# Reshaping a minibinder against an Acidiphilium SnoaL-like protein

The target was a SnoaL-like domain-containing protein from Acidiphilium, possibly a single domain of it.

Target sequence: MDNRTPDRSPSHLADAAKVFAAIDRQDAAAFASLFANNGMFVFGNAAPVIGPAAIRAAVTAFFAAIRELRHDIIDVWHVGDSVITQLTVLYRRRDGSVVSLPAATIWRVSDLGITDYRIYADLAPLVAPSD

The starting design, an 81-residue helical minibinder: NRRERIFIRLGLKFLDVLAKLMNKLNDPNVSRRTIKTLAKVATKIYKKMKALVSEEDEEDFERAASPFKEVLEAVDRFLSQ

Co-folded model of the target and the binder:
């Protein structure tokens, strides 16, 4: 099904595969549009990012740093309004080398959009020298 | 290689600086000096990344980074007030 307009319904926002698809195609605008106006995005140890415009800018920076990324979902749990995901995330550097990292991403859904989205990952292997 | 290690670290720093800049643009008490400083740092990082990108990869890098232009326009509007 062609989903060219962002769908902010609670069921869409709780569907981890659909949320990660926006990220995996590096569509910063689509991903950011999923957030409530005061929604918060936290990527590891980076400063929290508030609101769709700021989130779009922040993820743009990361997409510029890599050639490709892909979320491989290991498991998903739904607890109240929270979506909890256990992942492996593949990153392709611009030299073509690949790093796969374990990660957890947790977000909360509301009628107004995603209210917080937190990525827990150790990114040290991504910045290490390629061998 | 060393170039790729430097590039990724610049990208993560870029994310952090852009996050701070955008948060500060929404802060009604922010100083013009703070915005100028963050924008200078962000632009410096962008230029360093661009200088490290191969000719082969430049088009994709510029596509991925293109929303940064909108950030700079927001900064320019803020500083023109």
């Amino acid at each position: 099904m062609d989903n060219r307009t962002p769908d902010r319904s609670p069921s869409h926002l709780a569907d981890a595969a659909k949320v990660f698809a926006a990220i995996d195609r590096q569509d910063a605008a689509a991903f950011a549009s999923l957030f409530a106006n005061n929604g918060m995005f936290v990527f590891g140890n980076a400063a929290p990012v508030i609101g769709p415009a700021a989130i779009r800018a922040a993820v743009t920076a990361f997409f510029a740093a890599i050639r490709e990324l892909r979320h491989d979902i290991i498991d998903v749990w739904h607890v109240g309004d929270s979506v909890i995901t256990q992942l492996t995330v593949l990153y392709r550097r611009r030299d073509g080398s690949v790093v796969s990292l374990p990660a957890a991403t947790i977000w909360r859904v509301s009628d107004l959009g995603i209210t917080d989205y937190r990525i827990y990952a150790d990114l040290a292997p991504l910045v290490a020298p390629s061998d | 290689n060393r170039r790729e290690r430097i590039f990724i670290r610049l990208g993560l720093k870029f994310l952090d600086v852009l996050a701070k800049l955008m948060n500060k643009l929404n802060d009604p008490n922010v100083s013009r000096r703070t915005i100028k400083t963050l924008a200078k740092v962000a632009t410096k990082i962008y230029k360093k990344m661009k200088a490290l990108v191969s000719e082969e990869d430049e088009e994709d890098f510029e596509r991925a980074a293109s929303p940064f232009k909108e950030v700079l326009e927001a900064v320019d509007r803020f500083l023109s007030q």

The site centred on an alanine-rich target helix running from Ala53 to Ala65. Binder helix 1 lay along it and reached target Phe43, Leu126 and Val127, while binder helix 3 met the same target helix and set acidic side chains against target Arg56, Arg67 and Arg94. All structures and binding effects here were computed, and none was measured.

## Leu15Met + Met22Ala

In binder helix 1, Leu15 rested on target Phe43, Ala58 and Phe62, and Met22 covered target Ala53, Ala54 and Ala57. The predicted effect of replacing both was strongly positive, and this variant became the current lead.

Met15 kept the leucine's partners and added target Phe41, while Ala22 touched only target Ala54. A flexible methionine may have fitted the aromatic cluster better, although the smaller residue at position 22 could also have helped.

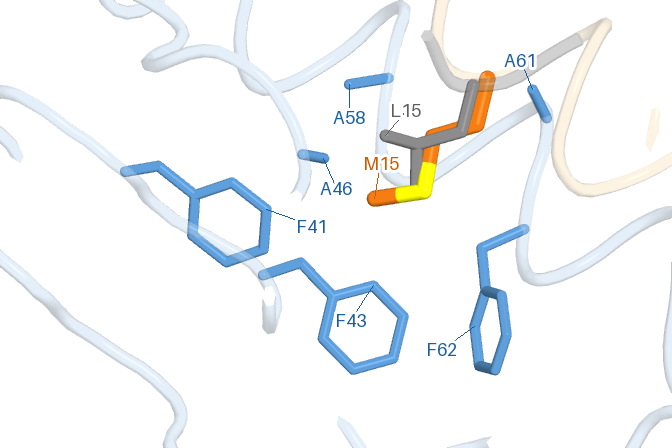
Binder Leu15Met, with the old side chain in gray and the new in orange, among target residues in blue, including Phe41, Phe43 and Phe62. These views use one predicted model apiece and draw its polar contacts as dashes; only those that persist from model to model count as bonds in the text.

## Glu4Gln + Met49Ile

Binder Glu4 lay against target Arg93 and the like-charged Asp95, and Met49 reached from binder helix 2 to target Ala65. This pair had a strongly negative predicted effect.

The binder could no longer be placed reliably, so no contacts explained the result. Removing a charge repulsion was evidently not enough to benefit this combination.

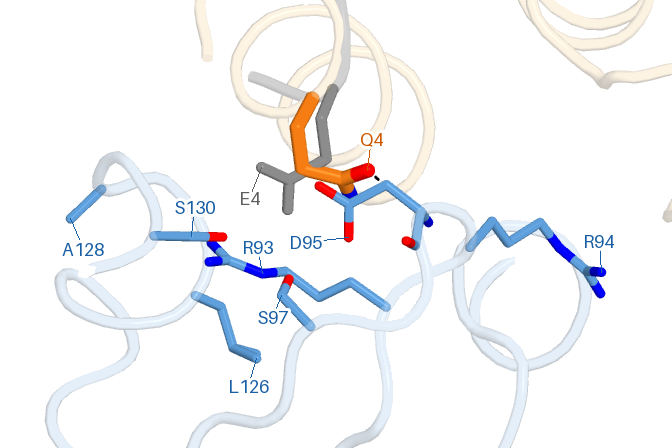
Binder Glu4Gln near target Arg93, Arg94 and Asp95.

## Ile8Thr + Asp57Gly

Binder Ile8 sat against target Arg93, Leu126 and Val127, while binder Asp57 formed salt bridges with target Arg67 and Arg94. Relative to the current lead, the predicted effect was strongly negative.

Thr8 still met target Leu126 and Val127, but Gly57 only grazed target Arg94, and binder Asp60 lost its salt bridge too. Weaker charge pairing was a likely cause, perhaps compounded by a hydroxyl in a hydrophobic patch.

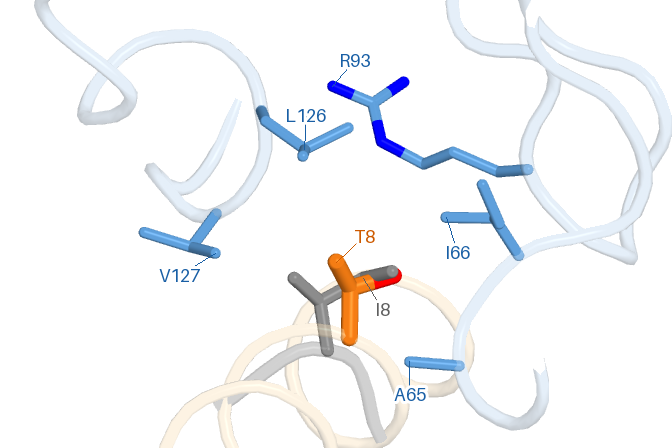
Binder Ile8Thr beside target Arg93, Leu126 and Val127.

## Ile8Val + Asp60Asn

This variant shortened binder Ile8 in the same patch and neutralized binder Asp60, a salt-bridge partner of target Arg94. The predicted effect was negative.

Val8 retained the isoleucine's partners, and Asn60 touched target Arg67 and hydrogen-bonded to Arg94. That bond may have been a poor substitute for an ion pair, and valine may have filled the patch less completely.

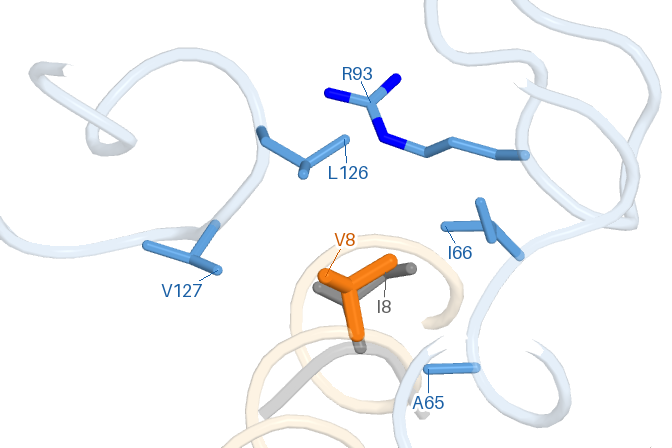
Binder Ile8Val with target Ala65, Ile66, Arg93, Leu126 and Val127.

## Gly11Ala + Glu70Gln

Binder Gly11 made glancing contact with target Ala61 and Ala65, and binder Glu70 paired with target Arg56. Together the replacements gave a large negative predicted effect.

Ala11 pressed on target Ala65, while Gln70 found no lasting partner. Even a methyl group may have crowded the closely apposed helices, though its cost could not be separated from that of the lost salt bridge.

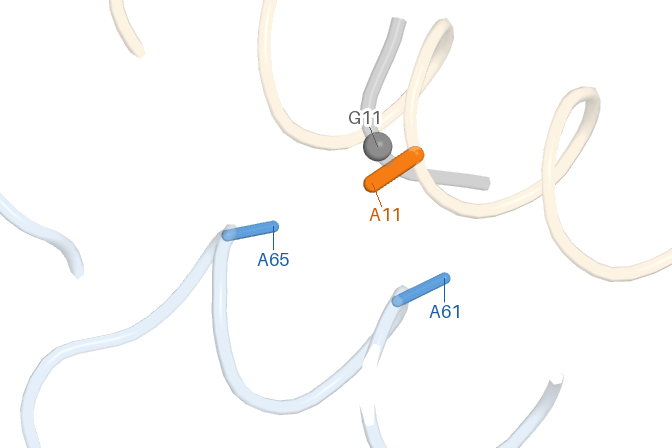
Binder Gly11Ala opposite target Ala61 and Ala65.

## Ile8Trp + Asp57Trp

Tryptophan replaced both binder Ile8, from the patch around target Leu126, and binder Asp57, the partner of target Arg67 and Arg94. The predicted effect came out strongly negative.

No dependable model of the complex emerged. Plausibly the indole was too large at position 8, and at position 57 it offered the arginines no negative charge.

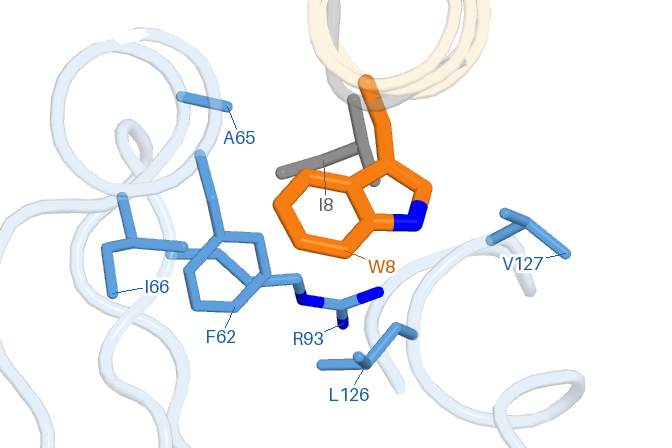
Binder Ile8Trp amid target Phe62, Arg93, Leu126 and Val127.

## Ile8Asp + Arg9Val

Binder Ile8 and Arg9 both touched target Val127, with Ile8 also meeting target Arg93 and Leu126. Replacing these neighbours had a strongly negative predicted effect.

The binding geometry became uncertain. Burying a carboxylate against hydrophobic side chains is costly, which made Asp8 the more obvious suspect, without clearing Val9.

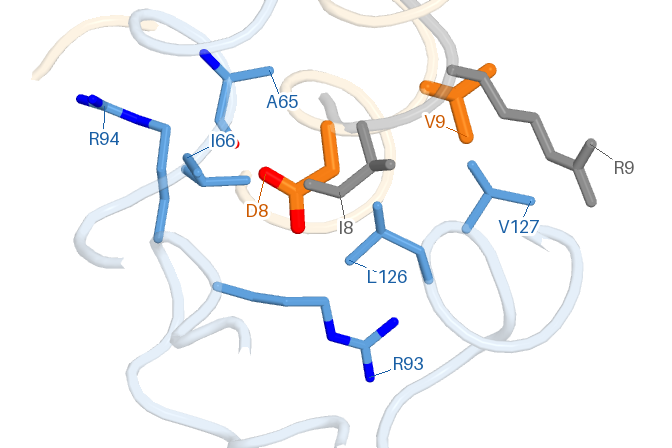
Binder Ile8Asp + Arg9Val near target Arg93, Leu126 and Val127.

## Phe7Ile + Asn23Gln

Binder Phe7 lay on target Ala65 and Arg94, and binder Asn23 hydrogen-bonded to the backbone of target Ile50. The predicted effect was positive, and both replacements entered the current lead.

Ile7 kept only target Ala65, Gln23 traded the hydrogen bond for contact with target Ala54, and binder Met49 gained target Ala64. The binder may have settled more snugly on the target helix, but the contacts gave no clear explanation.

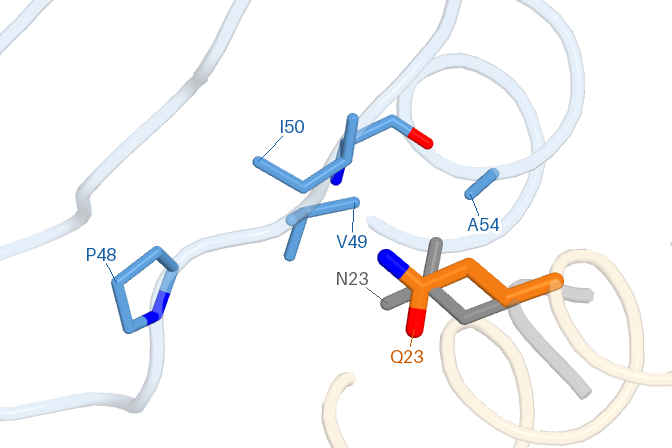
Binder Asn23Gln alongside target Pro48, Val49, Ile50 and Ala54.

## Phe61Ala + Ala64Val

In helix 3, binder Phe61 contacted target Ala64 and Arg94, and the binder's own Ala64 nestled against target Phe63 and Ala64. Here the predicted effect was strongly negative.

Binder Ala61 made no persistent contact, and Val64 merely brushed target Ala64. The pair probably removed useful bulk at one position while adding it where there was little room.

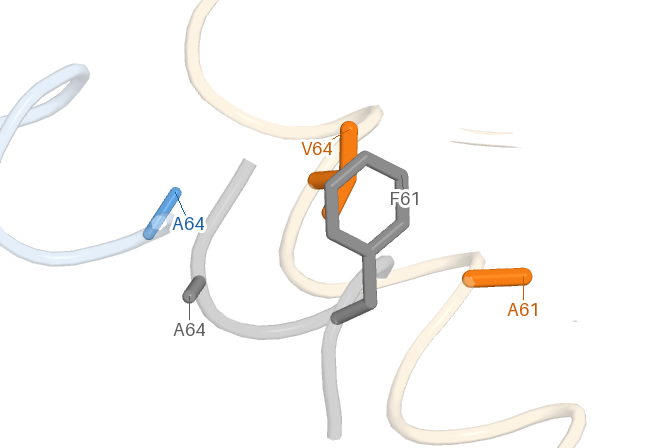
Binder Phe61Ala + Ala64Val by target Ala64, with the old binder superposed on the new pose.

## Ile7Val + Phe61Leu

Two binder side chains were trimmed: Ile7, on target Ala65, and Phe61, on target Ala64 and Arg94. A negative predicted effect followed.

Val7 held its contact, whereas Leu61 kept target Arg94 but lost target Ala64. New contacts elsewhere did not compensate, suggesting that the smaller side chains covered this surface less well.

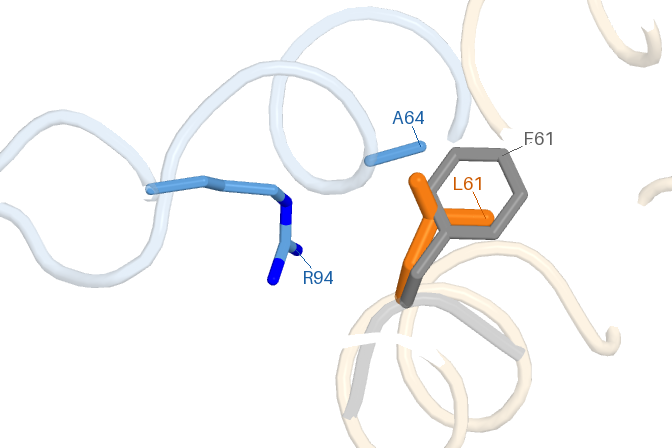
Binder Phe61Leu with target Ala64 and Arg94.

## Phe61Asn + Phe68Tyr

Binder Phe61 spanned target Ala64 and Arg94, while binder Phe68 only skimmed target Thr60. Making both more polar had a strongly negative predicted effect.

Neither new residue held a stable contact, and binder Met49 came away from target Ala64 and Ala65. This again pointed to a need for the ring at position 61, although it was never replaced alone.

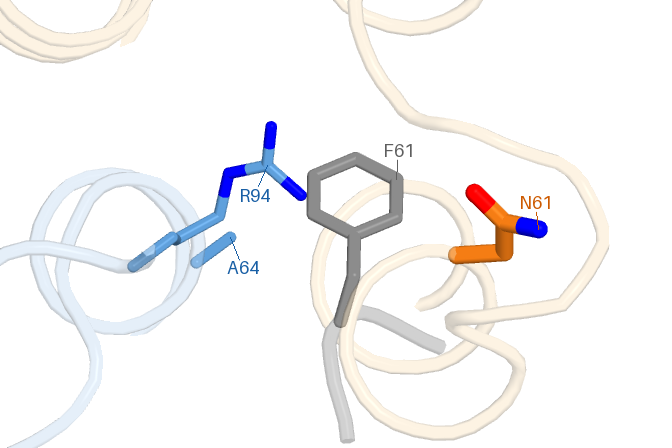
Binder Phe61Asn near target Ala64 and Arg94.

## Ile7Phe + Arg9His

Binder Ile7, on target Ala65, reverted to phenylalanine, and binder Arg9, on target Val127, became histidine. The predicted effect was about neutral, so the current lead stayed.

Phe7 regained target Arg94, and His9 had no regular partner. Either both positions were fairly tolerant or the two changes offset each other.

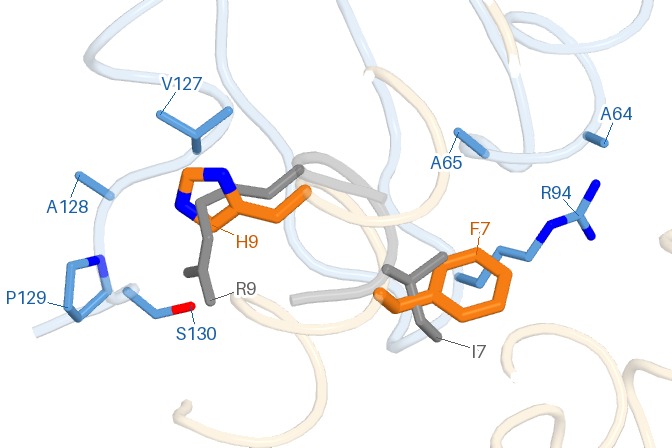
Binder Ile7Phe + Arg9His with target Ala65, Arg94 and Val127.

## Leu12Ser + Ala64Gly

Binder Leu12 leaned on target Phe62 and Val127, and binder Ala64 on target Phe63 and Ala64. For this variant the predicted effect was strongly negative.

Its position on the target could not be established. Both replacements removed nonpolar surface, and glycine may also have loosened helix 3.

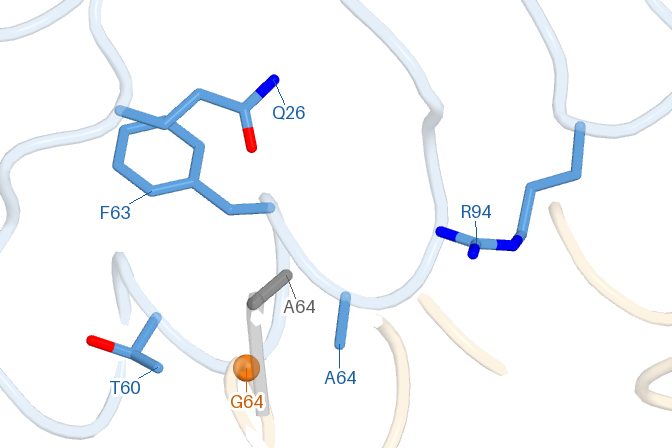
Binder Ala64Gly facing target Thr60, Phe63 and Ala64.

## Pro67Tyr + Glu70Asp

Binder Pro67 touched target Thr60, a helical turn from the salt bridge between binder Glu70 and target Arg56. The predicted effect proved positive, making this variant the current lead.

Tyr67 spread across target Arg56, Ala57 and Thr60, while Asp70 scarcely reached Arg56. Broader packing, perhaps with a more regular helix once proline was gone, seemed to outweigh any cost of losing the salt bridge.

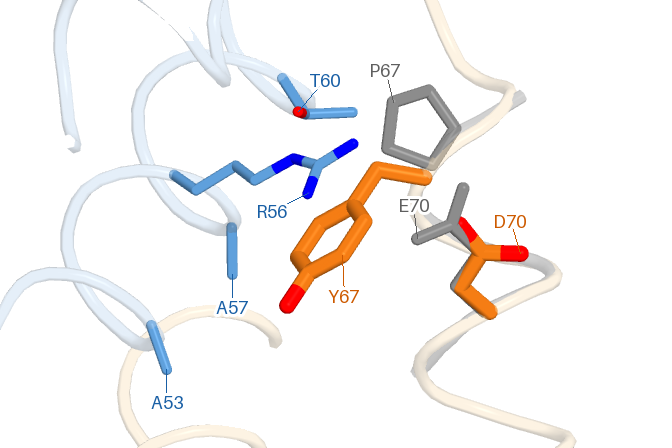
Binder Pro67Tyr + Glu70Asp along target Ala53, Arg56, Ala57 and Thr60.

## Leu18Lys + Asp57Ser

Binder Leu18 covered target Ala57, and binder Asp57 still bridged target Arg67 and Arg94. Their replacement carried a large negative predicted effect.

There was no trustworthy bound arrangement to inspect. Serine could not supply the aspartate's charge, and lysine may have been ill suited to an alanine surface.

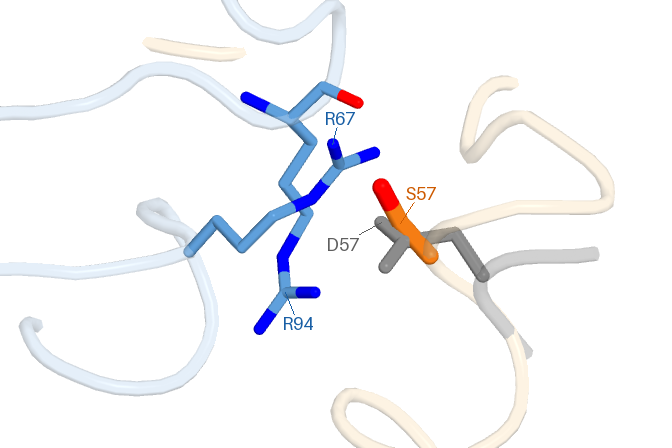
Binder Asp57Ser near target Arg67 and Arg94, with the variant superposed on the earlier design's pose.

## Met15Phe + Asp57Leu

In the current lead, binder Met15 met target Phe43, Ala58, Ala61 and Phe62, and binder Asp57 paired with target Arg67 and Arg94. The predicted effect of changing both was strongly negative.

Phe15 gained target Phe41, Ala46 and Val49 but lost Ala61 and Phe62. Leu57 touched target Arg94 without any charge pairing. Hydrophobic contact apparently could not stand in for the salt bridges, and the ring's shift may have added to the cost.

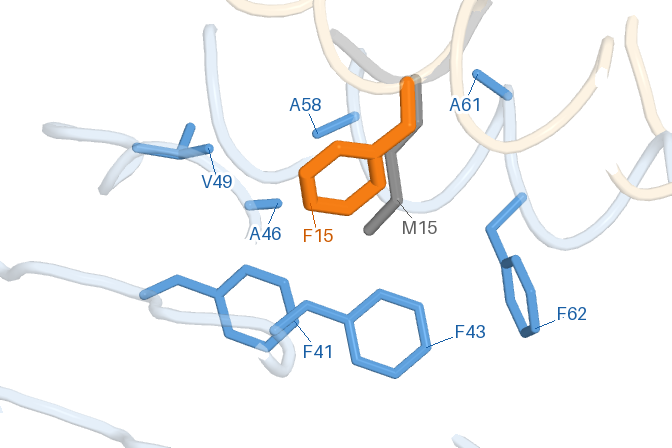
Binder Met15Phe among target Phe41, Phe43, Val49 and Phe62.

## Phe14Trp + Leu18His

Binder Phe14 rested on target Ala61, and binder Leu18 on target Ala57. With an essentially neutral predicted effect, these replacements were not carried forward.

Trp14 stayed on target Ala61, while His18 touched target Ala57 and Thr60 and hydrogen-bonded to the Ala57 backbone. This edge seemed to have room for rings, and the new bond may simply have repaid the cost of desolvating histidine.

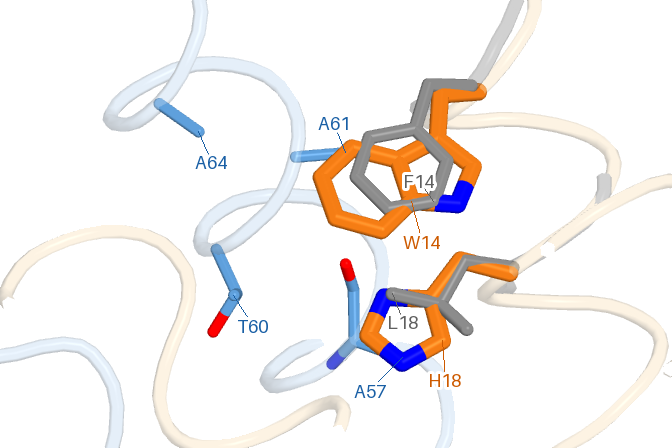
Binder Phe14Trp + Leu18His over target Ala57, Thr60, Ala61 and Ala64.

## Arg63Asp + Ala65Glu

Binder Arg63 hydrogen-bonded to target Gln26, and binder Ala65 lightly touched target Thr60 and Ala64. The two acids had a strongly negative predicted effect.

Neither engaged the target consistently, and target Arg94 lost its salt bridge to binder Asp60 and its packing with binder Asp57 and Phe61. Extra negative charge on an already acidic helix may have disturbed its seating.

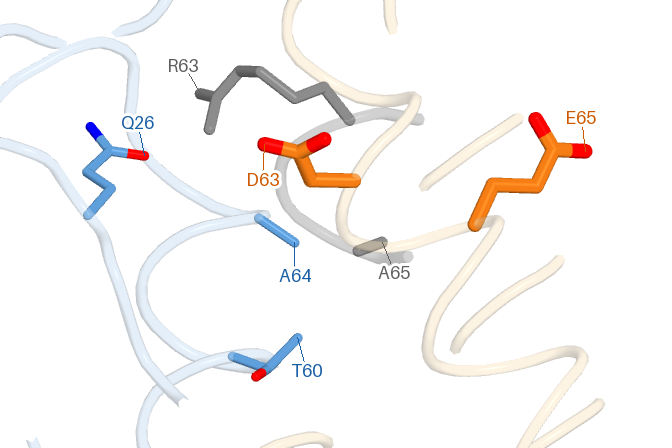
Binder Arg63Asp + Ala65Glu near target Gln26, Thr60 and Ala64.

## Asp57Met + Tyr67Ile

Binder Asp57 paired with target Arg67 and Arg94, and binder Tyr67 lay across target Arg56, Ala57 and Thr60. Against the current lead, the predicted effect was strongly negative.

The complex was too uncertain to interpret, but losing the carboxylate and the broad ring together probably weakened both ends of the helix 3 contact.

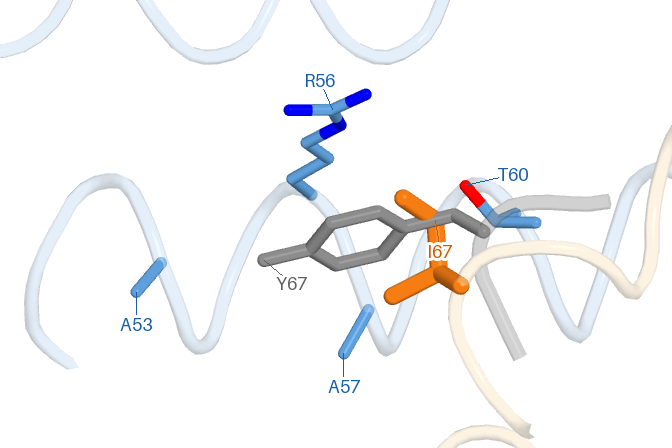
Binder Tyr67Ile beside target Ala53, Arg56, Ala57 and Thr60.

## Phe7Ile + Leu15Met + Met22Ala + Asn23Gln + Pro67Tyr + Glu70Asp

The best design overall carried these six replacements, whose combined predicted effect relative to the start was strongly positive.

Final sequence: NRRERIIIRLGLKFMDVLAKLAQKLNDPNVSRRTIKTLAKVATKIYKKMKALVSEEDEEDFERAASYFKDVLEAVDRFLSQ

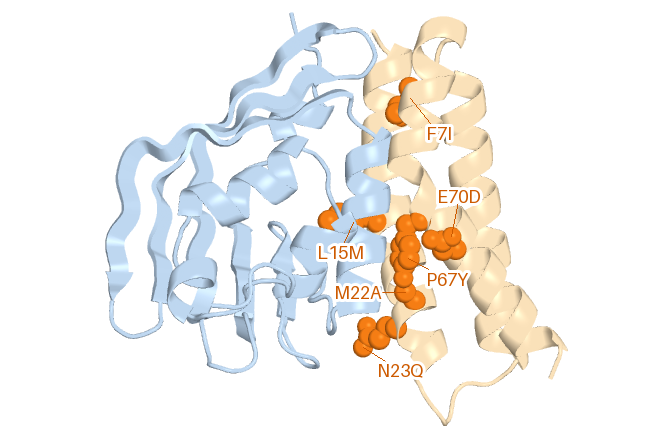
The whole final complex, with the target in pale blue, the binder in pale orange and side chains that differ from the start as orange spheres.

## What the predictions favored

Because replacements came in pairs, the preferences at individual positions remained inferences. On binder helix 1, the predictions favored medium-sized hydrophobic side chains: Ile8 against target Leu126 and Val127, Leu12 against target Phe62, and a flexible Met15, introduced with Ala22, by target Phe43 and Phe62. Glycine appeared preferable at binder position 11, whereas positions 7, 9, 14 and 18 tolerated some variation.

On binder helix 3, they favored Asp57 and Asp60 facing the basic patch of target Arg67 and Arg94, and Arg63 within reach of target Gln26. Aromatic rings at binder positions 61 and 67 covered the target helix, with a small alanine between them at position 64. The salt bridge from binder position 70 appeared dispensable once Tyr67 was present.

Every variant that replaced binder Ile8, Asp57, Phe61 or Ala64 had a negative predicted effect. The changes to avoid were therefore polar or oversized residues in the hydrophobic patch, loss of the acids facing target Arg94, loss of the ring at binder position 61, resizing binder Ala64, and added acids at binder positions 63 and 65.